# Nanobody recognition of a bacterial aldolase domain protein

The target was a bacterial HpcH/HpaI aldolase/citrate lyase domain-containing protein.

Target sequence: MLTSPLRLLFITNQPEVAAYVCARGVDRVFVDLEVLGKHERQGHLDTVISRHSLADVTRVRESVPPGKLLVRVNPVNPGSAEEVDEVLRRGADVVMLPMFRTPAEVETFCALVAGRARVCLLVETLGAMESLGRFSGCAASTRSTSG

Starting nanobody (the binder), numbered sequentially along the chain: QVQLQESGGGLVQAGGSLTLSCAVSGLTFSRYLFGWFRQAPGKEREFVAAIFGLTGITYYTDSVKGRFTISRDNAKNTVFLQMNSLKPEDTAVYYCAAESILSLRRLTEPEDYNYWGQGTQVTVSS

Structure prediction before any mutation:
């Protein structure tokens, strides 16, 4: 995750759309493999729950410049090692972890990626927000500042 | 103020052993990833090993697996690198580094760590 400008993400599993939006300045093309718990959040709405696949990662990779392919995986689960390995083998530049609640989950996920791609953390649970500390400044104490 | 201080470097013969220490202050140890990096003359700084402060999960670059062991003592806020079966190609300045697990993007990338020690020289003679 970068510390400065806004990045534009565009979700698609269609290579032609991915190529088009990258040419128009989108920062990341977003392929979404998350399915665990998603039905509970969206299943009561009369909408189609989008499902992308590992095959979509491969197809979209071919149309997306290096550095712009982001893949959201499932929350940490017993199958995470295999999922992360497959996503990385298919060329993901950024791997996004959704729905984490604890620092231990973050450490586990980062270790699975093992520096093979950039990690992106999606803060979307109360536990994740509590791990960040108070909004007003906990993170600033961890940065190099002139003192 | 965050400070990292390496110690334990020196001259050792090939096949020998050294233990490096990194004393850490000014941060909450369990919220950080700690890494060892090294830089040989004329080369870029390269990743050696990392350990997560909370769980103790470790990761190693391939060239040191089975020879080096990273560990930590959370009570003493200290990270260690045990270096066994040293080879001349291990000769380098070794750096301790730290980064928050919530800010980290790649654990092997030096530019993703905000806190660094000053380095300790390890020289392995043939």
């Amino acid at each position: 995750m970068l510390t400065s400008p806004l990045r534009l993400l565009f979700i698609t599993n269609q290579p032609e759309v991915a190529a088009y939006v990258c040419a128009r300045g989108v920062d990341r093309v977003f392929v979404d493999l998350e399915v665990l718990g998603k039905h509970e959040r969206q299943g009561h709405l009369d909408t189609v729950i989008s499902r992308h696949s590992l095959a979509d990662v491969t197809r979209v990779r071919e149309s997306v410049p290096p550095g712009k392919l982001l893949v959201r995986v499932n929350p940490v689960n017993p199958g995470s090692a295999e999922e992360v390995d497959e996503v990385l083998r298919r060329g993901a530049d950024v791997v996004m972890l959704p729905m984490f609640r604890t620092p231990a989950e973050v450490e586990t996920f980062c270790a699975l990626v093992a520096g093979r791609a950039r990690v992106c953390l999606l803060v979307e649970t109360l536990g994740a927000m509590e791990s960040l500390g108070r909004f007003s400044g906990c993170a600033a104490s961890t940065r190099s500042t002139s003192g | 103020q965050v400070q990292l201080q390496e110690s334990g470097g020196g001259l050792v013969q090939a096949g020998g052993s050294l233990t490096l220490s990194c004393a850490v202050s000014g941060l909450t140890f369990s919220r950080y990833l700690f890494g060892w990096f090294r830089q040989a003359p004329g080369k870029e700084r390269e990743f050696v090993a990392a350990i997560f402060g909370l769980t103790g999960i470790t990761y190693y670059t391939d060239s040191v697996k089975g020879r080096f062991t990273i560990s930590r003592d959370n009570a003493k806020n200290t990270v260690f690198l045990q270096m066994n079966s040293l080879k001349p190609e291990d000769t380098a300045v070794y750096y301790c580094a730290a980064e928050s697990i919530l800010s980290l993007r790649r654990l092997t990338e030096p530019e993703d760590y905000n806190y660094w020690g000053q380095g300790t020289q390890v020289t392995v003679s043939s």

All structures and binding effects here are model predictions, and experiments might show otherwise.

## Trial 1: p.Thr108Ser

The p.Thr108Ser substitution was predicted to hurt binding severely. Binder Thr108, in CDR3, had only grazed target Gly115, yet removing its methyl group left the variant without a reliable pose. So marginal a contact did not explain the loss. The starting design remained the running best.

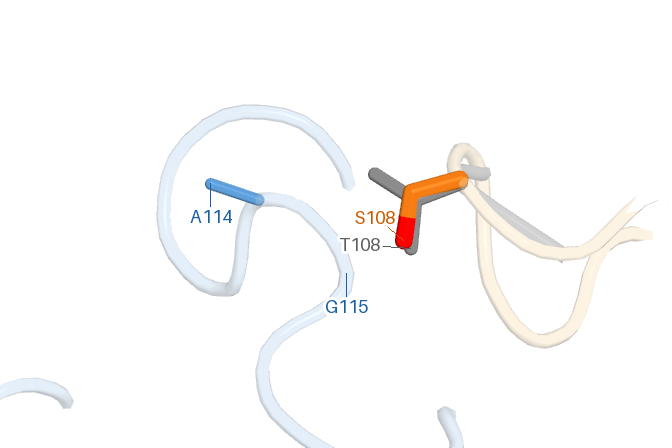
The p.Thr108Ser variant laid onto the earlier pose near target Ala114 and Gly115, with the old side chain gray, the new one orange and target residues blue. Dashes in these pictures mark polar contacts in a single prediction; only those that persist from model to model count as bonds in the text.

## Trial 2: p.Arg106Asn

Against the target, p.Arg106Asn made for a better predicted binder. In CDR3, Arg106 had rested against target Ala117 and Arg118. Asparagine instead lay against Gly115, in a target loop, and hydrogen-bonded to its backbone. A short, neutral amide probably suited this exposed main chain better than a long cation beside another arginine. The variant became the running best.

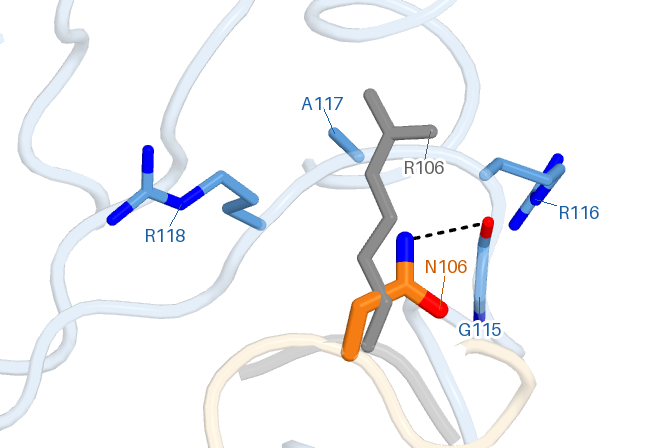
The p.Arg106Asn site with target Gly115, Arg116, Ala117 and Arg118.

## Trial 3: p.Asn106Val/p.Leu107Pro

Judged against the running best, the p.Asn106Val/p.Leu107Pro variant had a far looser predicted hold, and it was discarded. Binder Asn106 had bonded to target Gly115 and binder Leu107 had touched target Ala114, but the variant could not be placed with confidence. Valine has no hydrogen-bonding side chain and proline restricts the backbone, so either could have disturbed CDR3.

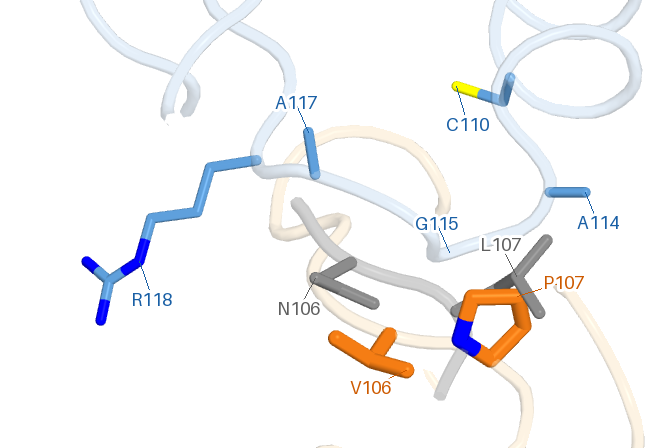
The p.Asn106Val/p.Leu107Pro sites with target Cys110, Ala114, Gly115, Ala117 and Arg118.

## Trial 4: p.Leu107Phe

For p.Leu107Phe, the model expected binding to fall. Phenylalanine met target Ala114 just as leucine had, so the contacts offered no clear cause. The larger, rigid ring may have fitted less comfortably while finding no new partner. Leu107 was retained.

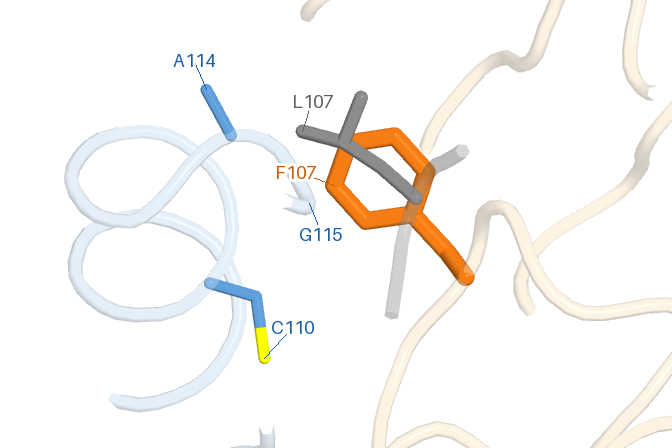
The p.Leu107Phe site with target Cys110, Ala114 and Gly115.

## Trial 5: p.Arg31Gly

The sequence containing p.Arg31Gly was predicted to bind about as tightly as the running best. Neither arginine nor glycine at this CDR1 position made a lasting contact with the target, which probably explained why the side chain was dispensable in this design. The substitution was not carried forward.

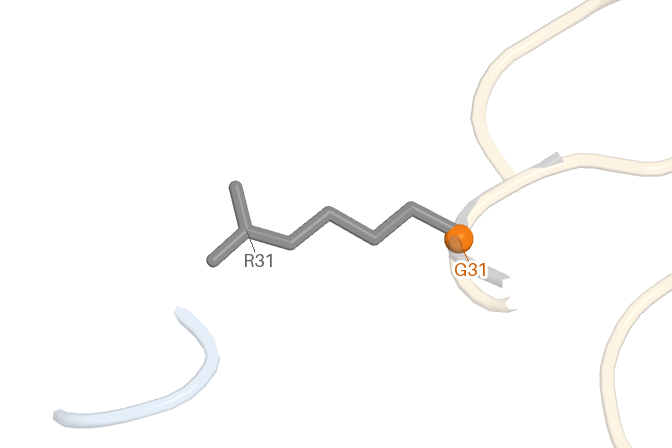
The p.Arg31Gly site, with the old binder laid onto the new pose and no target residue close enough to draw.

## Trial 6: p.Tyr32Lys/p.Phe52Leu

The modeled complex suggested that p.Tyr32Lys/p.Phe52Leu greatly loosened binding. Binder Tyr32, in CDR1, had merely brushed target Glu107, whereas Phe52, in CDR2, had covered Glu107, Cys110 and Ala111 on a target helix. No dependable pose remained. Losing the ring against the helix was a plausible cause, though the new lysine could also have contributed. Neither change was kept.

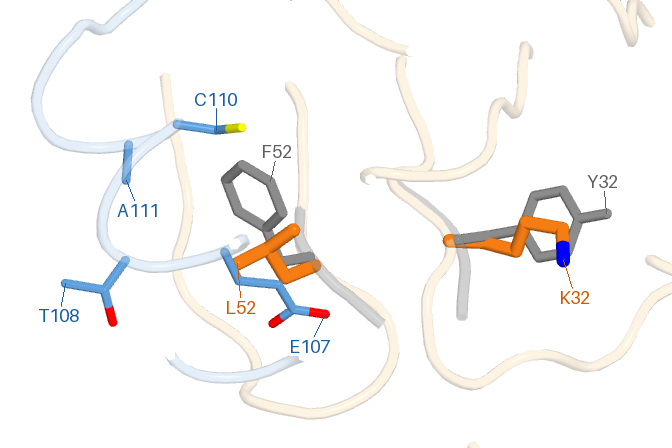
The p.Tyr32Lys/p.Phe52Leu variant laid onto the earlier pose near target Glu107, Thr108, Cys110 and Ala111.

## Trial 7: p.Tyr59Phe/p.Asn106Leu

The p.Tyr59Phe/p.Asn106Leu pair seemed, in the prediction, to do serious harm to binding and was rejected. Binder Tyr59, in CDR2, had leaned on target Ala114, and the variant's placement was uncertain. Phenylalanine preserved that ring, while leucine removed the amide suited to the target Gly115 backbone. The latter looked the likelier cause, but the two were not separated.

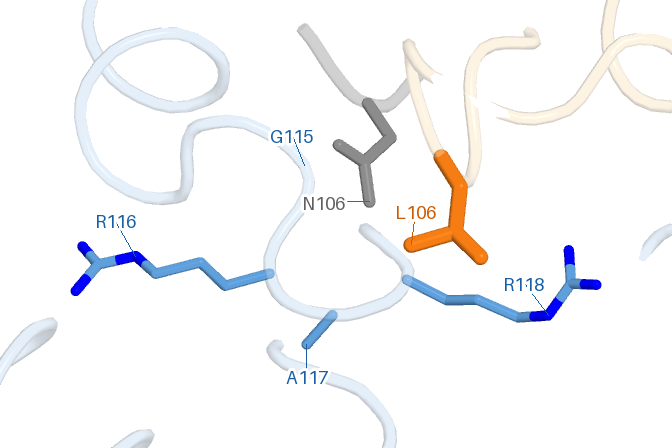
The p.Asn106Leu site with target Gly115, Arg116, Ala117 and Arg118.

## Trial 8: p.Ile57Phe

Against the target, p.Ile57Phe yielded a much worse predicted binder. Ile57, in CDR2, had sat against target Ala111, and with phenylalanine the model settled on no convincing arrangement. Alanine lets a partner approach a helix closely, so there may have been too little room for a ring. Ile57 stayed.

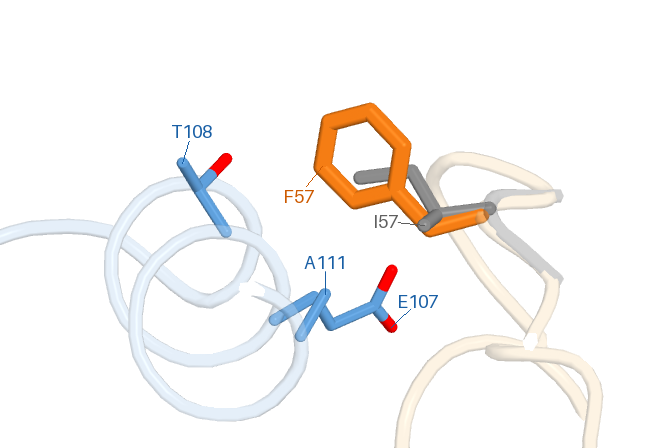
The p.Ile57Phe variant laid onto the earlier pose near target Glu107, Thr108 and Ala111.

## Trial 9: p.Tyr59Phe/p.Arg105Tyr

Compared with the running best, p.Tyr59Phe/p.Arg105Tyr had a looser computed hold on the target. Binder Arg105, in CDR3, had lain against the like-charged target Arg118 and formed a backbone-to-backbone hydrogen bond with Val119, in a target strand. Tyrosine removed the charge, but its bulk may have hindered that pairing. Without a trustworthy pose, neither this bond nor the contact of binder position 59 with target Ala114 could be assessed. Both substitutions were dropped.

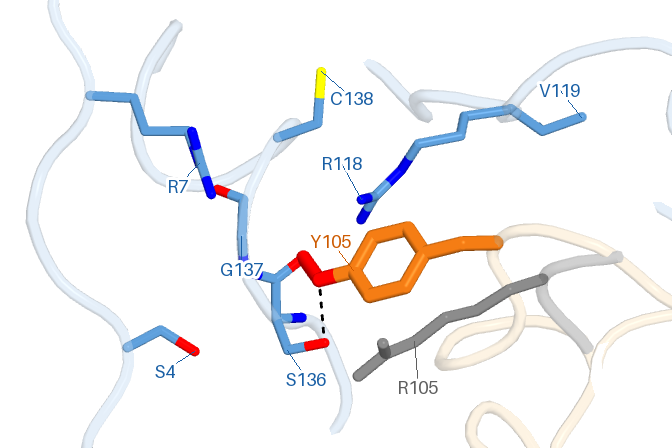
The p.Arg105Tyr site with nearby target residues including Arg118, Val119 and Ser136.

## Trial 10: p.Phe52Leu/p.Arg105Tyr

For p.Phe52Leu/p.Arg105Tyr, binding was expected to fall sharply. The pair altered both the binder ring covering the target helix and the residue paired with target Val119, and no clear binding mode emerged. Each substitution had already appeared in an unfavorable pair, so neither could be blamed alone. The running best stood.

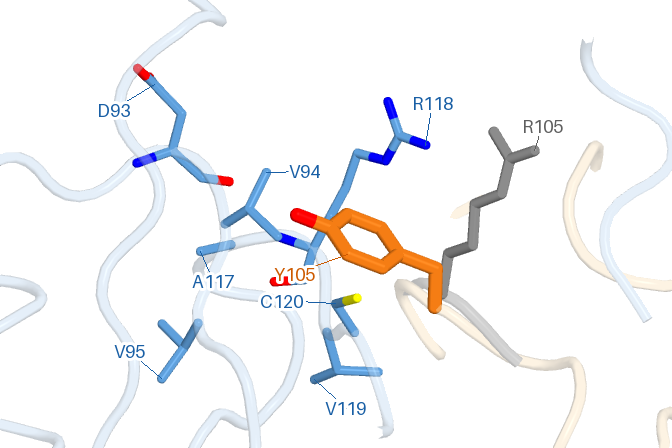
The p.Arg105Tyr site in the variant laid onto the earlier pose, with target residues including Arg118, Val119 and Cys120.

## Trial 11: p.Gly53Asn/p.Asn106Phe

The sequence containing p.Gly53Asn/p.Asn106Phe bound far more loosely in the model, with no credible pose, and was set aside. Binder Gly53, in CDR2, had skimmed target Glu107, and adding a side chain may have crowded the loop. Phenylalanine at binder position 106 also gave up the amide that bonded to target Gly115. Every hydrophobic replacement there had fared badly, although always alongside another change.

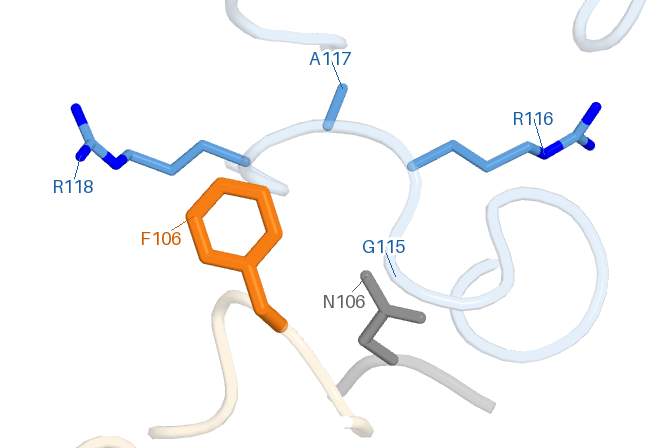
The p.Asn106Phe site with target Gly115, Arg116, Ala117 and Arg118.

## Trial 12: p.Phe52His

Modeling suggested that p.Phe52His loosened binding greatly. The binder's contacts with target Glu107, Cys110 and Ala111 gave way to an unresolved pose. Histidine is aromatic but smaller and more polar than phenylalanine. Together with the leucine variants, this lone change suggested that the helix needed a broad, nonpolar ring. Phe52 was kept.

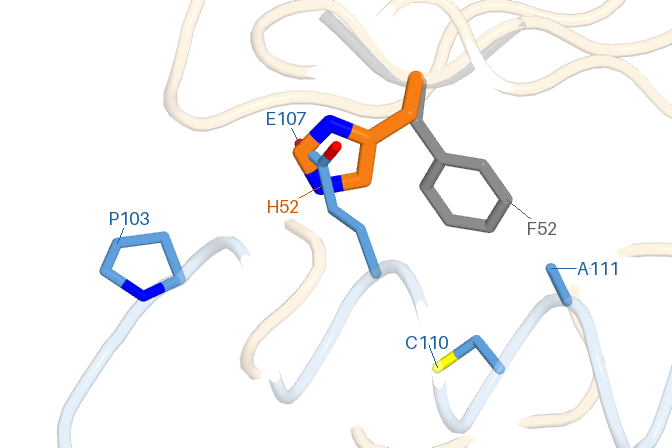
The p.Phe52His variant laid onto the earlier pose near target Pro103, Glu107, Cys110 and Ala111.

## Trial 13: p.Tyr59Arg

The p.Tyr59Arg substitution was computed to be very damaging to binding. Binder Tyr59 had contacted target Ala114, while the arginine variant could not be positioned reliably. Alanine's methyl group offers nothing to offset a charge, so a cation was probably a poor match. The substitution was rejected.

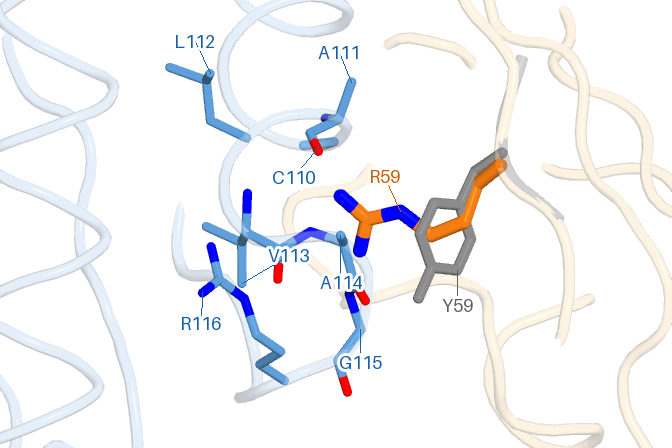
The p.Tyr59Arg variant laid onto the earlier pose near target residues Cys110 through Arg116.

## Trial 14: p.Tyr59Phe/p.Leu102Phe

Against the target, p.Tyr59Phe/p.Leu102Phe produced a better predicted binder and became the running best. In the preceding best design, CDR3 Leu102 had touched target Phe100. The new ring also reached Pro103, Val106, Ser131 and Leu132, apparently filling a largely hydrophobic patch more completely. Binder Phe59 kept target Ala114 and added Ala111.

Elsewhere, binder Arg31 and Leu54 gained nonpolar contacts with target Ser131 and Glu107, respectively, while binder Phe52 and Thr55 lost theirs with target Ala111 and Ala104. Credit belonged to the pair, although the tolerance of Phe59 here cast more suspicion on its partners in Trials 7 and 9.

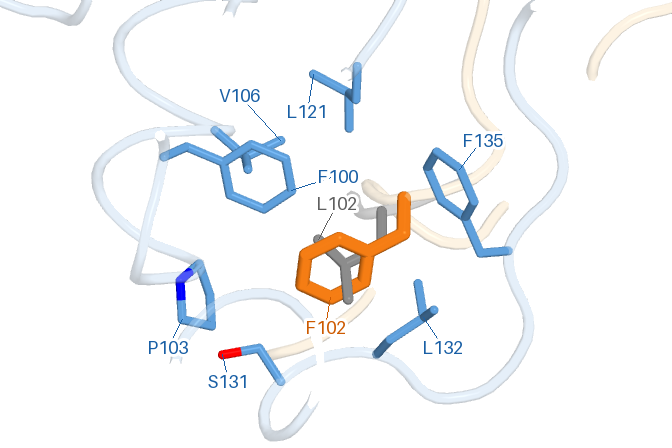
The p.Leu102Phe site with target residues including Phe100, Pro103, Val106, Ser131 and Leu132.

## Trial 15: p.Phe59Leu/p.Arg105Thr

Judged against the running best, the p.Phe59Leu/p.Arg105Thr variant's modeled hold was firmer, and both changes were carried forward. Binder Thr105 preserved the backbone bond to target Val119 without placing a positive charge near target Arg118. Threonine is compact and favors extended backbones, which may explain why it suited a site where tyrosine had not.

Binder Leu59 kept target Ala114 but released Ala111, and the peripheral contact shifts of Trial 14 reversed. Relief of repulsion was a reasonable explanation for the gain, but neither substitution was tested alone.

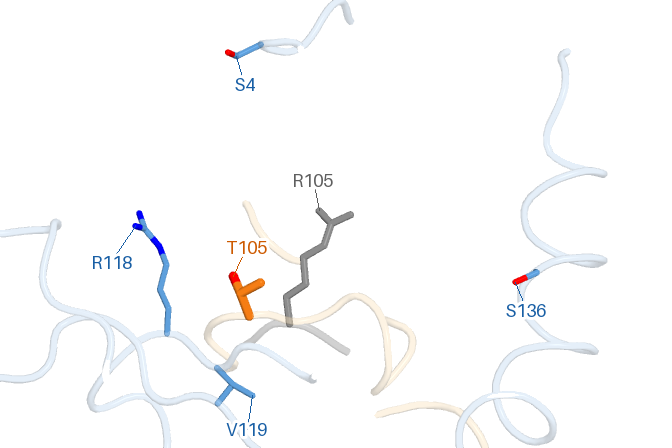
The p.Arg105Thr site with target Ser4, Arg118, Val119 and Ser136.

## Trial 16: p.Phe102Val

For p.Phe102Val, the model anticipated a drop in binding. Binder Phe102 had spanned target Phe100, Pro103, Val106, Ser131 and Leu132, whereas valine reached only Leu132. Binder Arg31 also lost a hydrogen bond to the target Ser131 backbone. The result implied that this patch rewarded size as well as hydrophobicity, and Phe102 was retained.

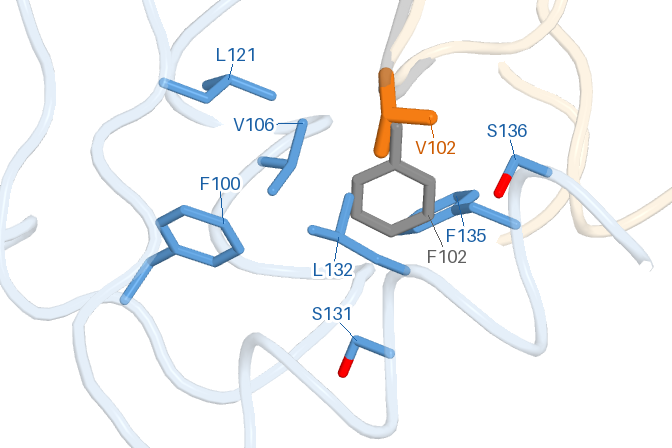
The p.Phe102Val site with target residues including Phe100, Val106, Ser131 and Leu132.

## Trial 17: p.Ile101Arg/p.Ser103Lys

The sequence containing p.Ile101Arg/p.Ser103Lys was predicted to bind much more loosely and was not adopted. In CDR3, Ile101 had nestled against target Pro103, Val106 and Glu107, while Ser103 had lightly touched target Phe135. The variant had no well-defined pose. Long, charged side chains probably suited this mostly nonpolar surface poorly despite the nearby glutamate, though their separate effects were unknown.

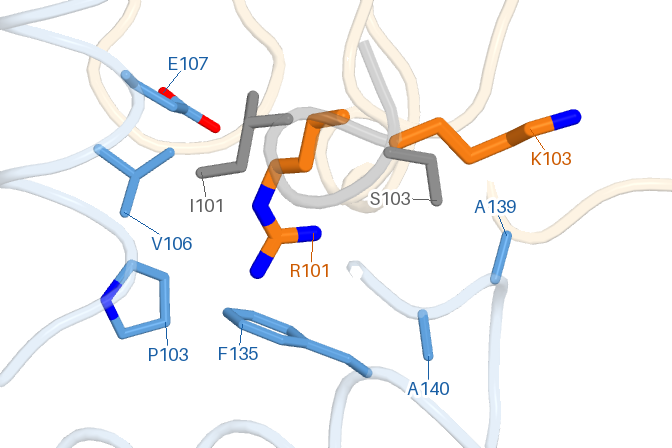
The p.Ile101Arg/p.Ser103Lys sites with target residues including Pro103, Val106, Glu107 and Phe135.

## The resulting design

The best design overall came from Trial 15 and carried p.Tyr59Leu/p.Leu102Phe/p.Arg105Thr/p.Arg106Asn relative to the start. It was predicted to bind far better than the starting nanobody, with a confidently modeled interface.

Final sequence: QVQLQESGGGLVQAGGSLTLSCAVSGLTFSRYLFGWFRQAPGKEREFVAAIFGLTGITLYTDSVKGRFTISRDNAKNTVFLQMNSLKPEDTAVYYCAAESIFSLTNLTEPEDYNYWGQGTQVTVSS

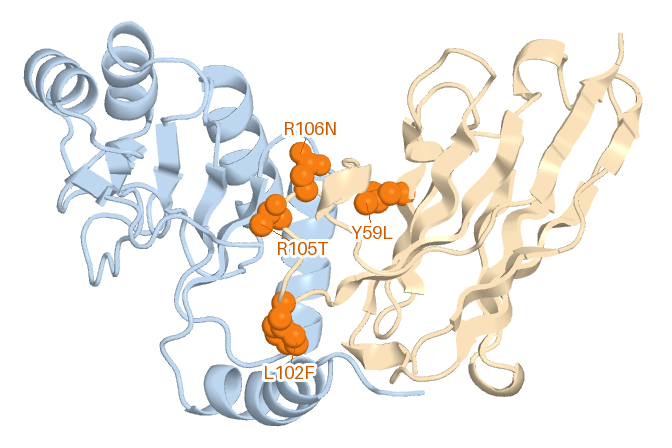
The whole final complex, with the target pale blue, the binder pale orange and side chains that differ from the start as orange spheres.

## What this target wants from a binder

The predictions favored close, largely nonpolar coverage of the target helix from Pro103 to Ala111 and the adjoining Ala114. On the binder, this meant phenylalanine at 52, isoleucine at 57 and 101, leucine at 107 and an uncharged, hydrophobic side chain at 59. Binder Leu54 and Thr55, never varied, supplied hydrogen bonds to target Glu107. The patch around target Phe100, Val106 and Leu132 favored a large aromatic ring at binder position 102.

Along the target's Gly115 to Val119 stretch, the predictions favored small, neutral, polar residues: asparagine at binder 106 to bond with the Gly115 backbone, and threonine at 105 to pair with Val119 without repelling Arg118.

They disfavored histidine at binder 52, phenylalanine at 57 or 107, arginine at 59, valine at 102 and, for unexplained reasons, serine at 108. On the weaker evidence of paired substitutions, they also argued against leucine at 52, tyrosine at 105, hydrophobic residues at 106 and positive charges at 101 and 103.